# Fitting a helical minibinder to an aromatic patch with a charged rim

Aromatic side chains on a protein surface offer a binder something to bury, but when charged residues surround them, covering the patch also risks stripping water from charges that then need partners. That is the problem posed by this site on a chalcone isomerase domain-containing protein from Betaproteobacteria. All structures here are computed, and each effect reflects how a structure prediction model scores the interface, with nothing measured.

Target sequence: MKRRDAAALMLAAVAMPLRASEGAAALTPELRAALPQAELAGQATLSFWGFEVYRARLWVAPGFKSSDYAKHNFALELIYLRDFSGADIASRSIKEMRRQGPMAAGQEAGWETQMRTLFPDVKTNQRITGIHQVGRGAVFLYNGQPLGEIRDPTFAKLFFGIWLAPQTSEPRMRSSLLGAAAEAP

Starting binder, 66 residues: DLLELIIKAARKLIVLKEELEELKEGDDGDDEEFDEEEYEEMEDEFEFALSFVKSLLNEYREEEEQ

Modelled complex:
Amino acid sequence: MKRRDAAALMLAAVAMPLRASEGAAALTPELRAALPQAELAGQATLSFWGFEVYRARLWVAPGFKSSDYAKHNFALELIYLRDFSGADIASRSIKEMRRQGPMAAGQEAGWETQMRTLFPDVKTNQRITGIHQVGRGAVFLYNGQPLGEIRDPTFAKLFFGIWLAPQTSEPRMRSSLLGAAAEAP
Amino acid sequence: DLLELIIKAARKLIVLKEELEELKEGDDGDDEEFDEEEYEEMEDEFEFALSFVKSLLNEYREEEEQ
Repeated sequence: MKRRDAAALMLAAVAMPLRASEGAAALTPELRAALPQAELAGQATLSFWGFEVYRARLWVAPGFKSSDYAKHNFALELIYLRDFSGADIASRSIKEMRRQGPMAAGQEAGWETQMRTLFPDVKTNQRITGIHQVGRGAVFLYNGQPLGEIRDPTFAKLFFGIWLAPQTSEPRMRSSLLGAAAEAP
Repeated sequence: DLLELIIKAARKLIVLKEELEELKEGDDGDDEEFDEEEYEEMEDEFEFALSFVKSLLNEYREEEEQ
């Protein structure tokens, strides 16, 4: 028996159901550098009208508490399953941030402008990662490469609050992202 | 069967637009009954859905061109 035949069998085994591969998550080198002790808290897929929009993964530092998420370092990876313009991502982010309370008009406009500048158009299977840095703000990556940052802790709390705050428009997604952060006894 | 799913989404979008128009008609001179927050939330959903359906149509058109 030749060794090349064994390699073909391994490839067939890797073609497992999409759900199994969908559940697999690995800490990227960029996340390991930014959050060396990070663990996957949970993941969820956002659906809209039966379409999968993106898959989200929450990576948290030790000691993370969801009730006080703005006081912890973490990263949120969004793997897009549909195409979106960066402008639409920025606009919708502002609308979702409003659910947590009023923002001053000048502050809101400034944050939308910064996000429109930072966020690229995304295609299916492309990734935007936000890294929350306590007391500093949010750092953004596009497919693992630096996009830039918004050095404003108030922005970062409201931005990541889109997914993690109790006011989220997607409470089931919030629960799934936080799930493993409910530590095993 | 992307086209079939897009058609179903477009039908939902039409229903959502009709609901928005009904809310706006309720604001025909009596601001005390008009729920601006409800209208803004439904308008935001409609805007997202419209952009989403347009993106799906563009994806479909690009697949047809290949």

The target's patch comprises F48, W49, F51, V53 and F84. Around it lie R82, D83 and K123, along with a helix bearing D88, S91, R92, K95, E96 and R99. The binder's first helix lies against target W49 and F51, while its second crosses the patch and reaches the rim. Both chains have a phenylalanine at position 48, so I specify which is meant.

## The rim helix and the aromatic patch

The variant D44M+E47H is predicted to bind better than the start. Both original acids form salt bridges with target K95. Afterwards, binder M44 keeps a packing contact with that lysine, H47 has no persistent partner, and the binder repositions so that its E45 pairs with target R92. Exposed salt bridges often gain little over solvation, so methionine against the lysine's aliphatic stem may be a good trade, though the two edits cannot be separated. Both are carried forward.

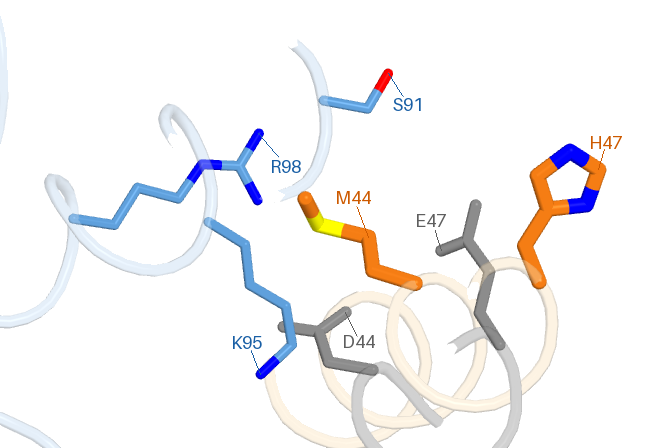
D44M+E47H near target S91, K95 and R98, with old side chains gray, new ones orange and target residues blue. Dashes in these pictures mark polar contacts in a single prediction; the text counts only contacts that most of the models share.

K12P+D27N+F52L scores below the best design so far. Binder F52 touches target F48, F51, R82 and F84, whereas leucine, in a shifted pose, reaches only F51. Proline at binder position 12 still meets target W49 but probably strains its helix, and position 27 stays clear of the target. Lost packing and helix strain are both plausible costs.

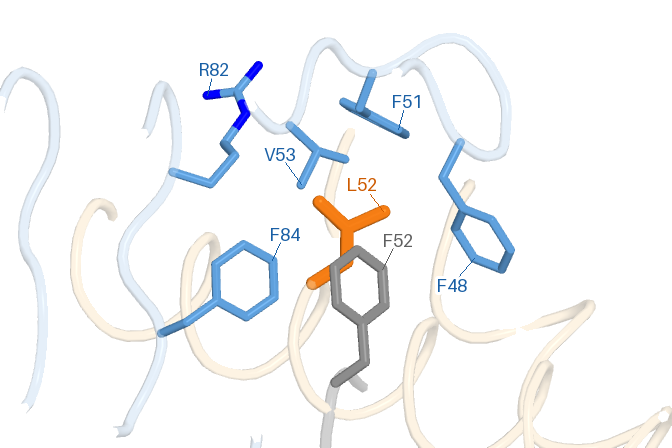
F52L among target F48, F51, V53, R82 and F84.

With K8F+K54R, predicted binding is greatly reduced. Neither binder lysine has a lasting contact beforehand, and their replacements only graze the target, F8 at F51 and R54 at D88. Meanwhile the binder moves and its F52 loses target F84. These modest changes do not readily explain so large a drop.

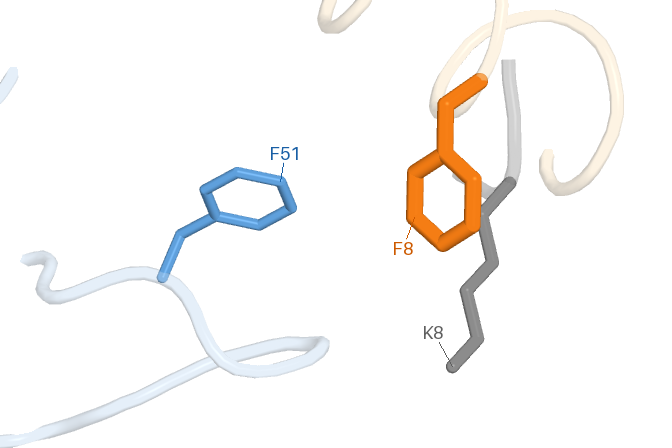
K8F beside target F51.

K8F+L13N+S51I is expected to enhance affinity. This time binder F8 settles properly against target F51. Binder I51 exchanges serine's hydrogen bond to target D88 for packing against D88 and F84, while N13 only brushes target W49, where leucine sat closely. The binder reseats itself, its E41 and E43 pairing with target R99 and K95, although E45 loses target R92.

Wider nonpolar coverage of the patch probably helps, but no edit earns the credit alone, and the effect of K8F seems to depend on its company. All three edits join the best design so far.

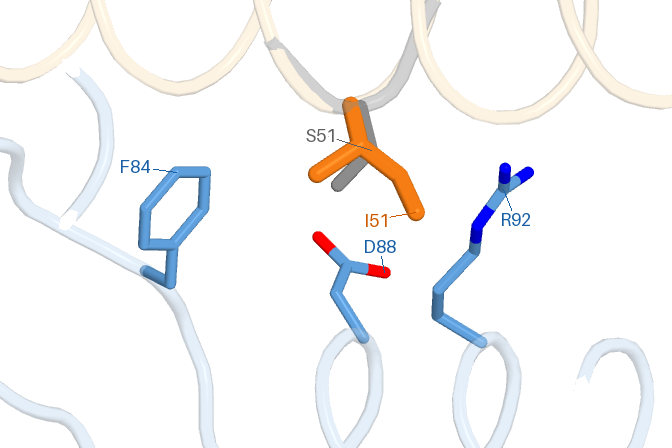
S51I near target F84, D88 and R92, with the old binder laid onto the new pose.

## The center of the patch

K12L+F48M is inferior by the score. Binder F48 sits among target F48, V53, F84 and R92, and methionine keeps all of these but F84. Leucine at binder position 12 rests against target W49, as lysine does. A flexible thioether may fill this aromatic recess less well than a flat ring, and lysine may suit the tryptophan by offering a cation as well as a hydrocarbon stem.

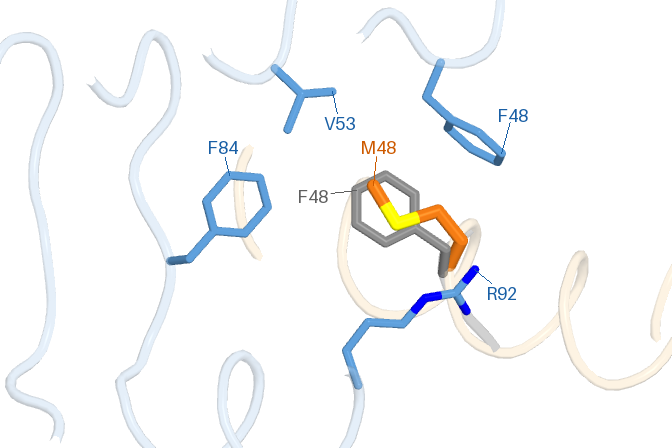
F48M with target F48, V53, F84 and R92.

K12L+F48M+K54R is also predicted to bind worse than the best design so far. The shared edits give the same contacts as before. Binder K54 by now forms a salt bridge with target D88, and arginine preserves it, so this swap neither adds a partner nor rescues the other two edits.

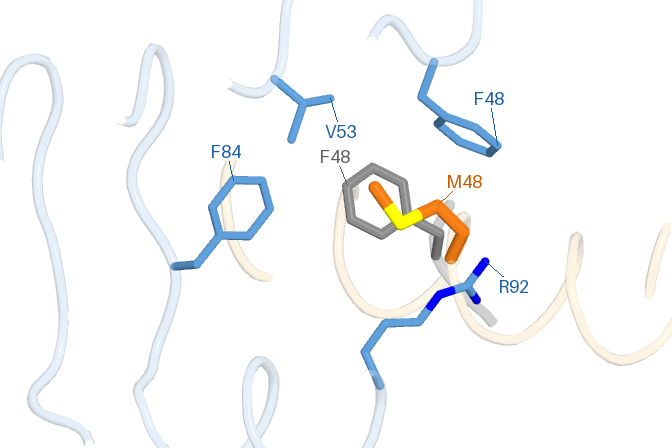
F48M in the variant that also carries K54R, surrounded by target F48, V53, F84 and R92.

## The binder's loop and the faces around target W49

D35G+M42D scores far below the best design so far, and the model cannot place the binder reliably. Neither binder D35, in the connecting loop, nor M42, in the second helix, has a regular target contact to lose. The damage may be internal: glycine loosens a loop, and aspartate is a poor helix former that adds charge to an already acidic stretch.

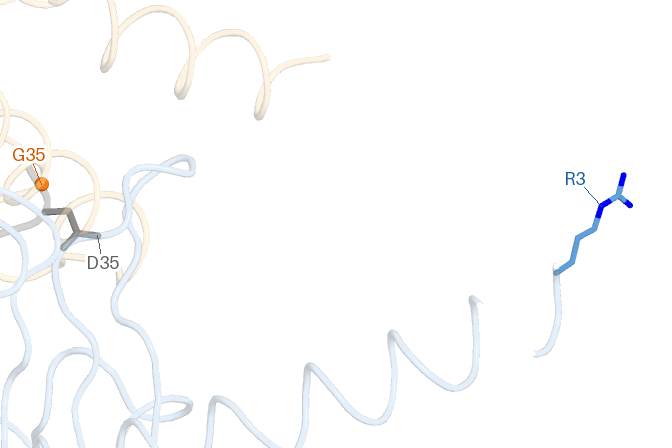
D35G, shown with target R3.

For F8M+E22A+A49H, predicted binding is sharply reduced. Binder position 8 leaves target F51 for W49, and position 22 remains off the interface. Histidine at binder position 49 touches target F48 and W49, as alanine does, but its neighbors suffer: binder E45 loses both of those residues and binder F48 loses target V53. I suspect that the larger ring crowds a spot suited to a methyl group, though losing the F8 ring could also matter.

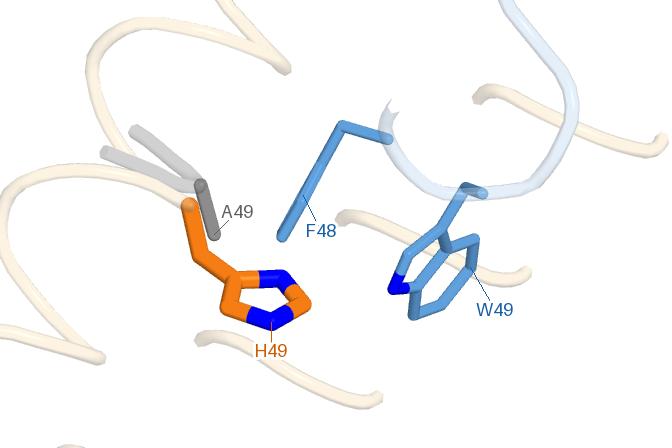
A49H against target F48 and W49.

L5M+V15Q+L50E is superior by the score. Binder M5 lies against target F51 just as leucine does, and positions 15 and 50 have no sustained target contact before or after. The contacts therefore do not explain the gain. Glutamine favors a helix more than valine does, and polar residues may suit these two positions better, but that is conjecture. These edits are kept, and this becomes the best design so far.

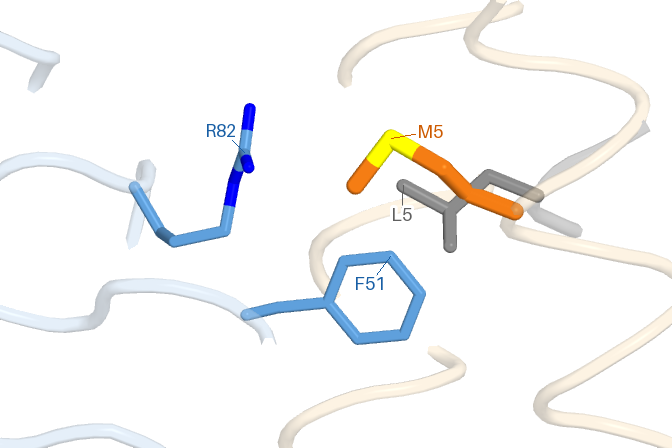
L5M near target F51 and R82.

E45S+L56A is predicted to bind much worse. Binder E45 lies along target F48 and hydrogen-bonds to W49, whereas serine loses the bond and scarcely reaches F48. Shortening binder L56 removes its contact with target R82. Binder F8 and L16 pick up target W49, evidently without compensating. Both of the original side chains probably help seal the edges of the patch.

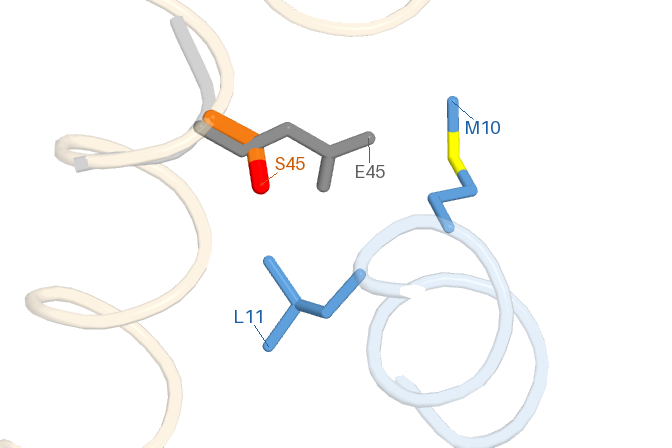
E45S with target M10 and L11, the old binder laid onto the new pose.

## Binder positions 12, 48 and 52 across the patch

K12L+F52L is expected to reduce affinity. Binder L12 maintains the contact with target W49, and L52 retains target F48 and F51 but no longer reaches R82. Binder A9 and L56 gain contact with target F51. Leucine thus preserves some hydrophobic packing, but may miss the favorable meeting of an aromatic face with arginine.

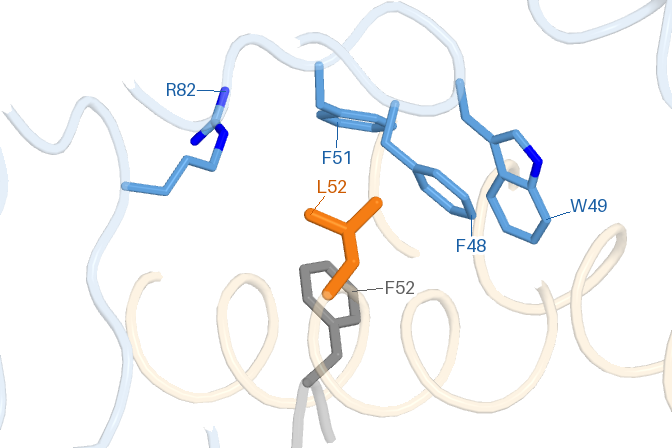
F52L near target F48, W49, F51 and R82.

F48M+F52L likewise scores below the best design so far. Binder M48 gives up target V53 and F84, and L52 again gives up R82. Farther along the helix, binder E59 lets go of target D83, and N58 hydrogen-bonds to it instead. Binder K12 is intact here, so the ring replacements together are enough to lower the score.

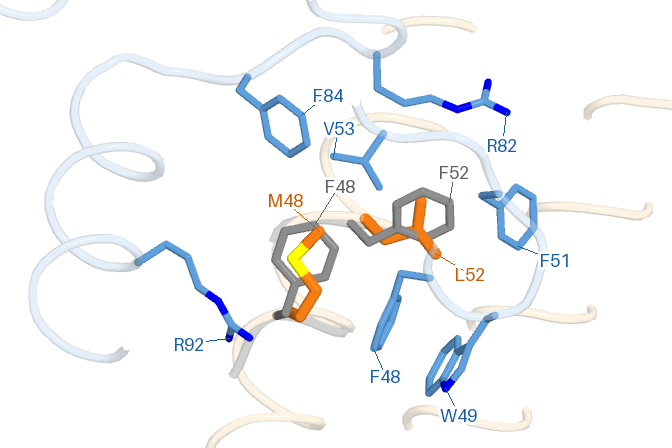
F48M+F52L amid target F48, W49, F51, V53, R82, F84 and R92.

Combining all three as K12L+F48M+F52L leaves predicted binding reduced. Binder L12 stays on target W49, M48 lacks target F84, and L52 lacks target R82. Binder L56 again gains target F51, which appears to be a poor substitute for what the original side chains supply.

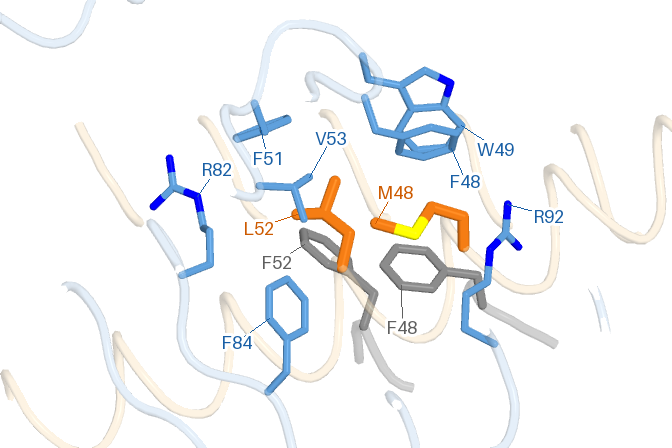
F48M+F52L in the variant that also carries K12L, with target F48, W49, F51, V53, R82, F84 and R92.

K12L+F48M, now made in the design containing M5, Q15 and E50, is again inferior by the score. This time both binder positions keep all their partners, including target F84, so losing that contact cannot be the whole explanation. The quality of the fit may matter more than which residues touch. Since every pairing of K12L, F48M and F52L is unfavorable, no single edit accounts for all these results.

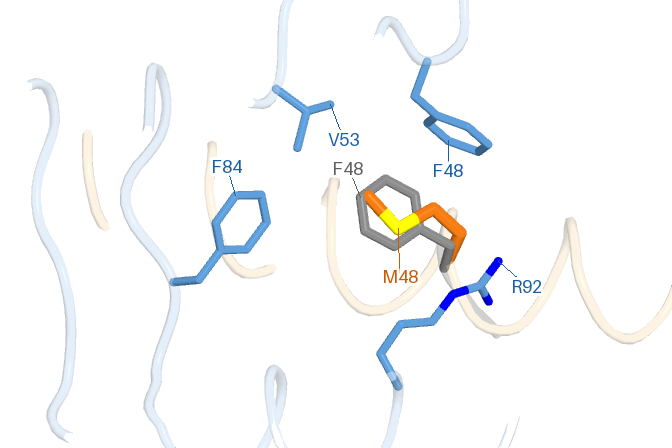
F48M in this later background, beside target F48, V53, F84 and R92.

## The rim around target R82, D83 and D88

I51Y+L56W+E59Y is predicted to bind far worse, and no dependable complex emerges. In the best design so far, binder I51 fits against target F84 and D88, and L56 against R82. Binder E59 forms a salt bridge with target R82 and hydrogen-bonds to the D83 backbone, despite lying near that residue's like charge. The bulky rings may overfill this edge, and tyrosine cannot replace the salt bridge.

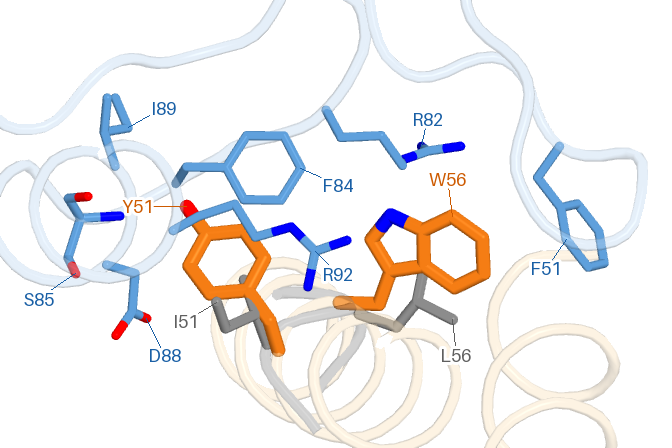
I51Y+L56W near target F51, R82, F84, D88 and R92, with the variant laid onto the earlier design's pose.

L16M+S55L+L56F also scores far below the best design so far, with the binder's placement uncertain. Before the edits, binder L16 only skims target W49, L56 meets target R82, and S55 tucks against target F84 while hydrogen-bonding to the D83 backbone. Leucine has no hydroxyl and needs more room than serine, so lost hydrogen bonding and crowding are reasonable guesses, although the new contacts cannot be trusted.

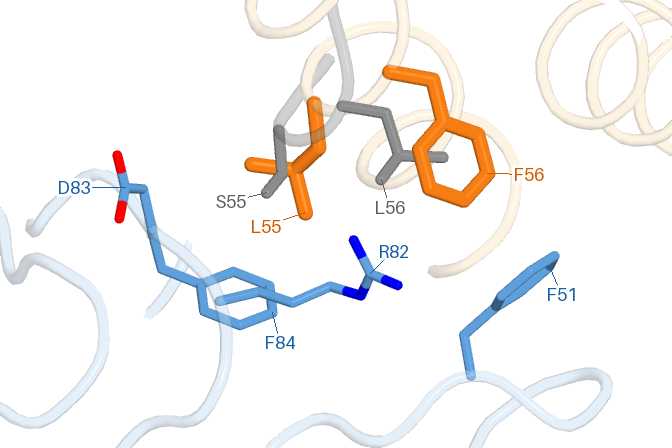
S55L+L56F near target F51, R82, D83 and F84.

M44V+I51H+E59Y is expected to reduce affinity severely and again leaves the docking unresolved. Binder M44 otherwise lies along target K95 and E96, with its backbone hydrogen-bonded to R92. Valine is shorter and less suited to a helix, histidine puts a polar ring where isoleucine covers target F84, and E59Y removes the charge facing target R82. Any of these could contribute.

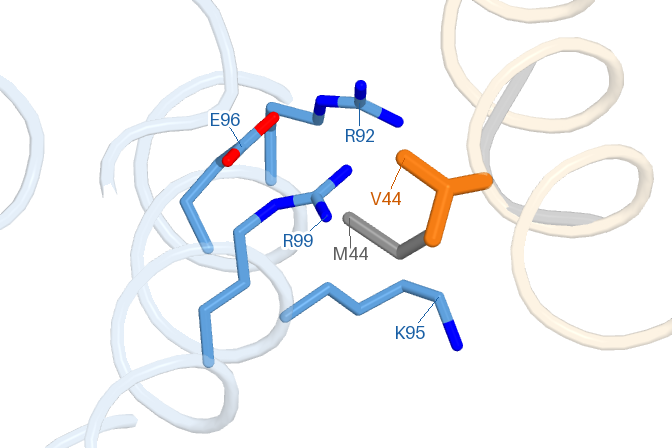
M44V by target R92, K95, E96 and R99, with the variant laid onto the earlier design's pose.

## Contacts with target F48 and F51

With F8K+E45S+F52V, predicted binding is greatly reduced. Binder K8 still reaches target F51, but S45 loses the hydrogen bond to target W49, and V52 makes only glancing contact with target F48 and F51. As the binder shifts, its F48 loses target F84 and its H47 loses target S91. Shrinking positions 45 and 52 together probably leaves the patch poorly covered.

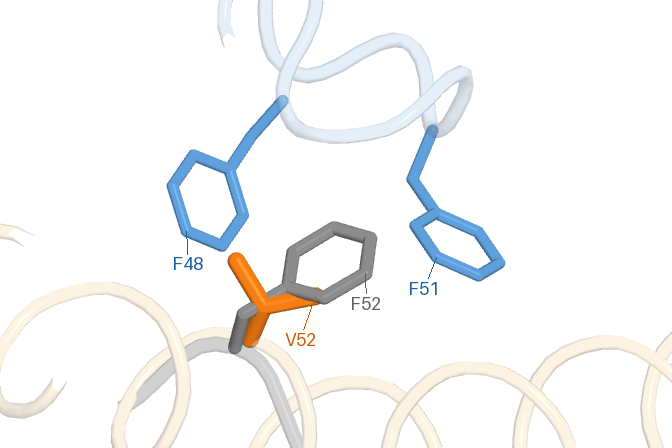
F52V beside target F48 and F51, with the old binder laid onto the new pose.

## What the site asks of a binder

The best design overall carries L5M+K8F+L13N+V15Q+D44M+E47H+L50E+S51I. It scores far above the start, and its interface is modelled with confidence.

Final sequence: DLLEMIIFAARKNIQLKEELEELKEGDDGDDEEFDEEEYEEMEMEFHFAEIFVKSLLNEYREEEEQ

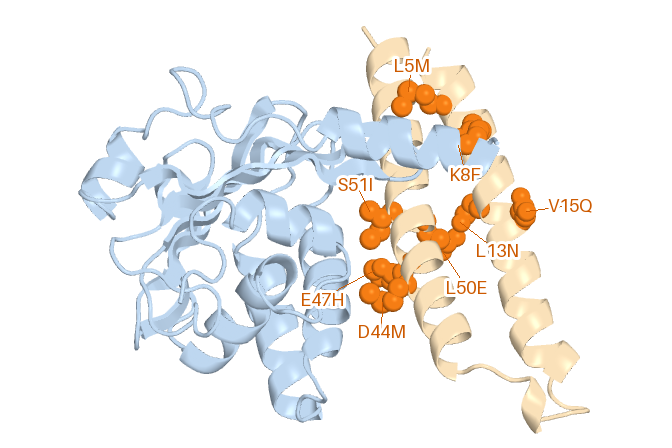
The whole final complex, with the target pale blue, the binder pale orange and side chains that differ from the start as orange spheres.

Because the edits come in groups, preferences at single positions remain inferences. The predictions favor phenylalanines at binder positions 48 and 52, which together span target F48, F51, V53 and F84 and meet R82 and R92. Around them, binder M5 and F8 cover target F51, A9 and K12 lie against target W49, and I51 covers target F84. Binder position 49 appears to need a small side chain, with the longer E45 nearby to hydrogen-bond to target W49.

On the rim, the predictions favor a mixture of packing and matched charges. Binder M44 and H47 lie along the target helix, with H47 now hydrogen-bonded to S91 and R92. Binder E41, K54, E59 and E62 pair with target R99, D88, R82 and K123, respectively. A small hydroxyl at binder position 55 suits the target D83 backbone, and a medium-sized leucine at 56 suits target R82.

The predictions argue against replacing the central rings with aliphatic side chains, trimming binder E45 and L56, or crowding positions 49, 51, 55, 56 and 59 with bulkier residues. They also counsel against changes likely to weaken the binder's own helices or loop, even at positions that do not touch the target.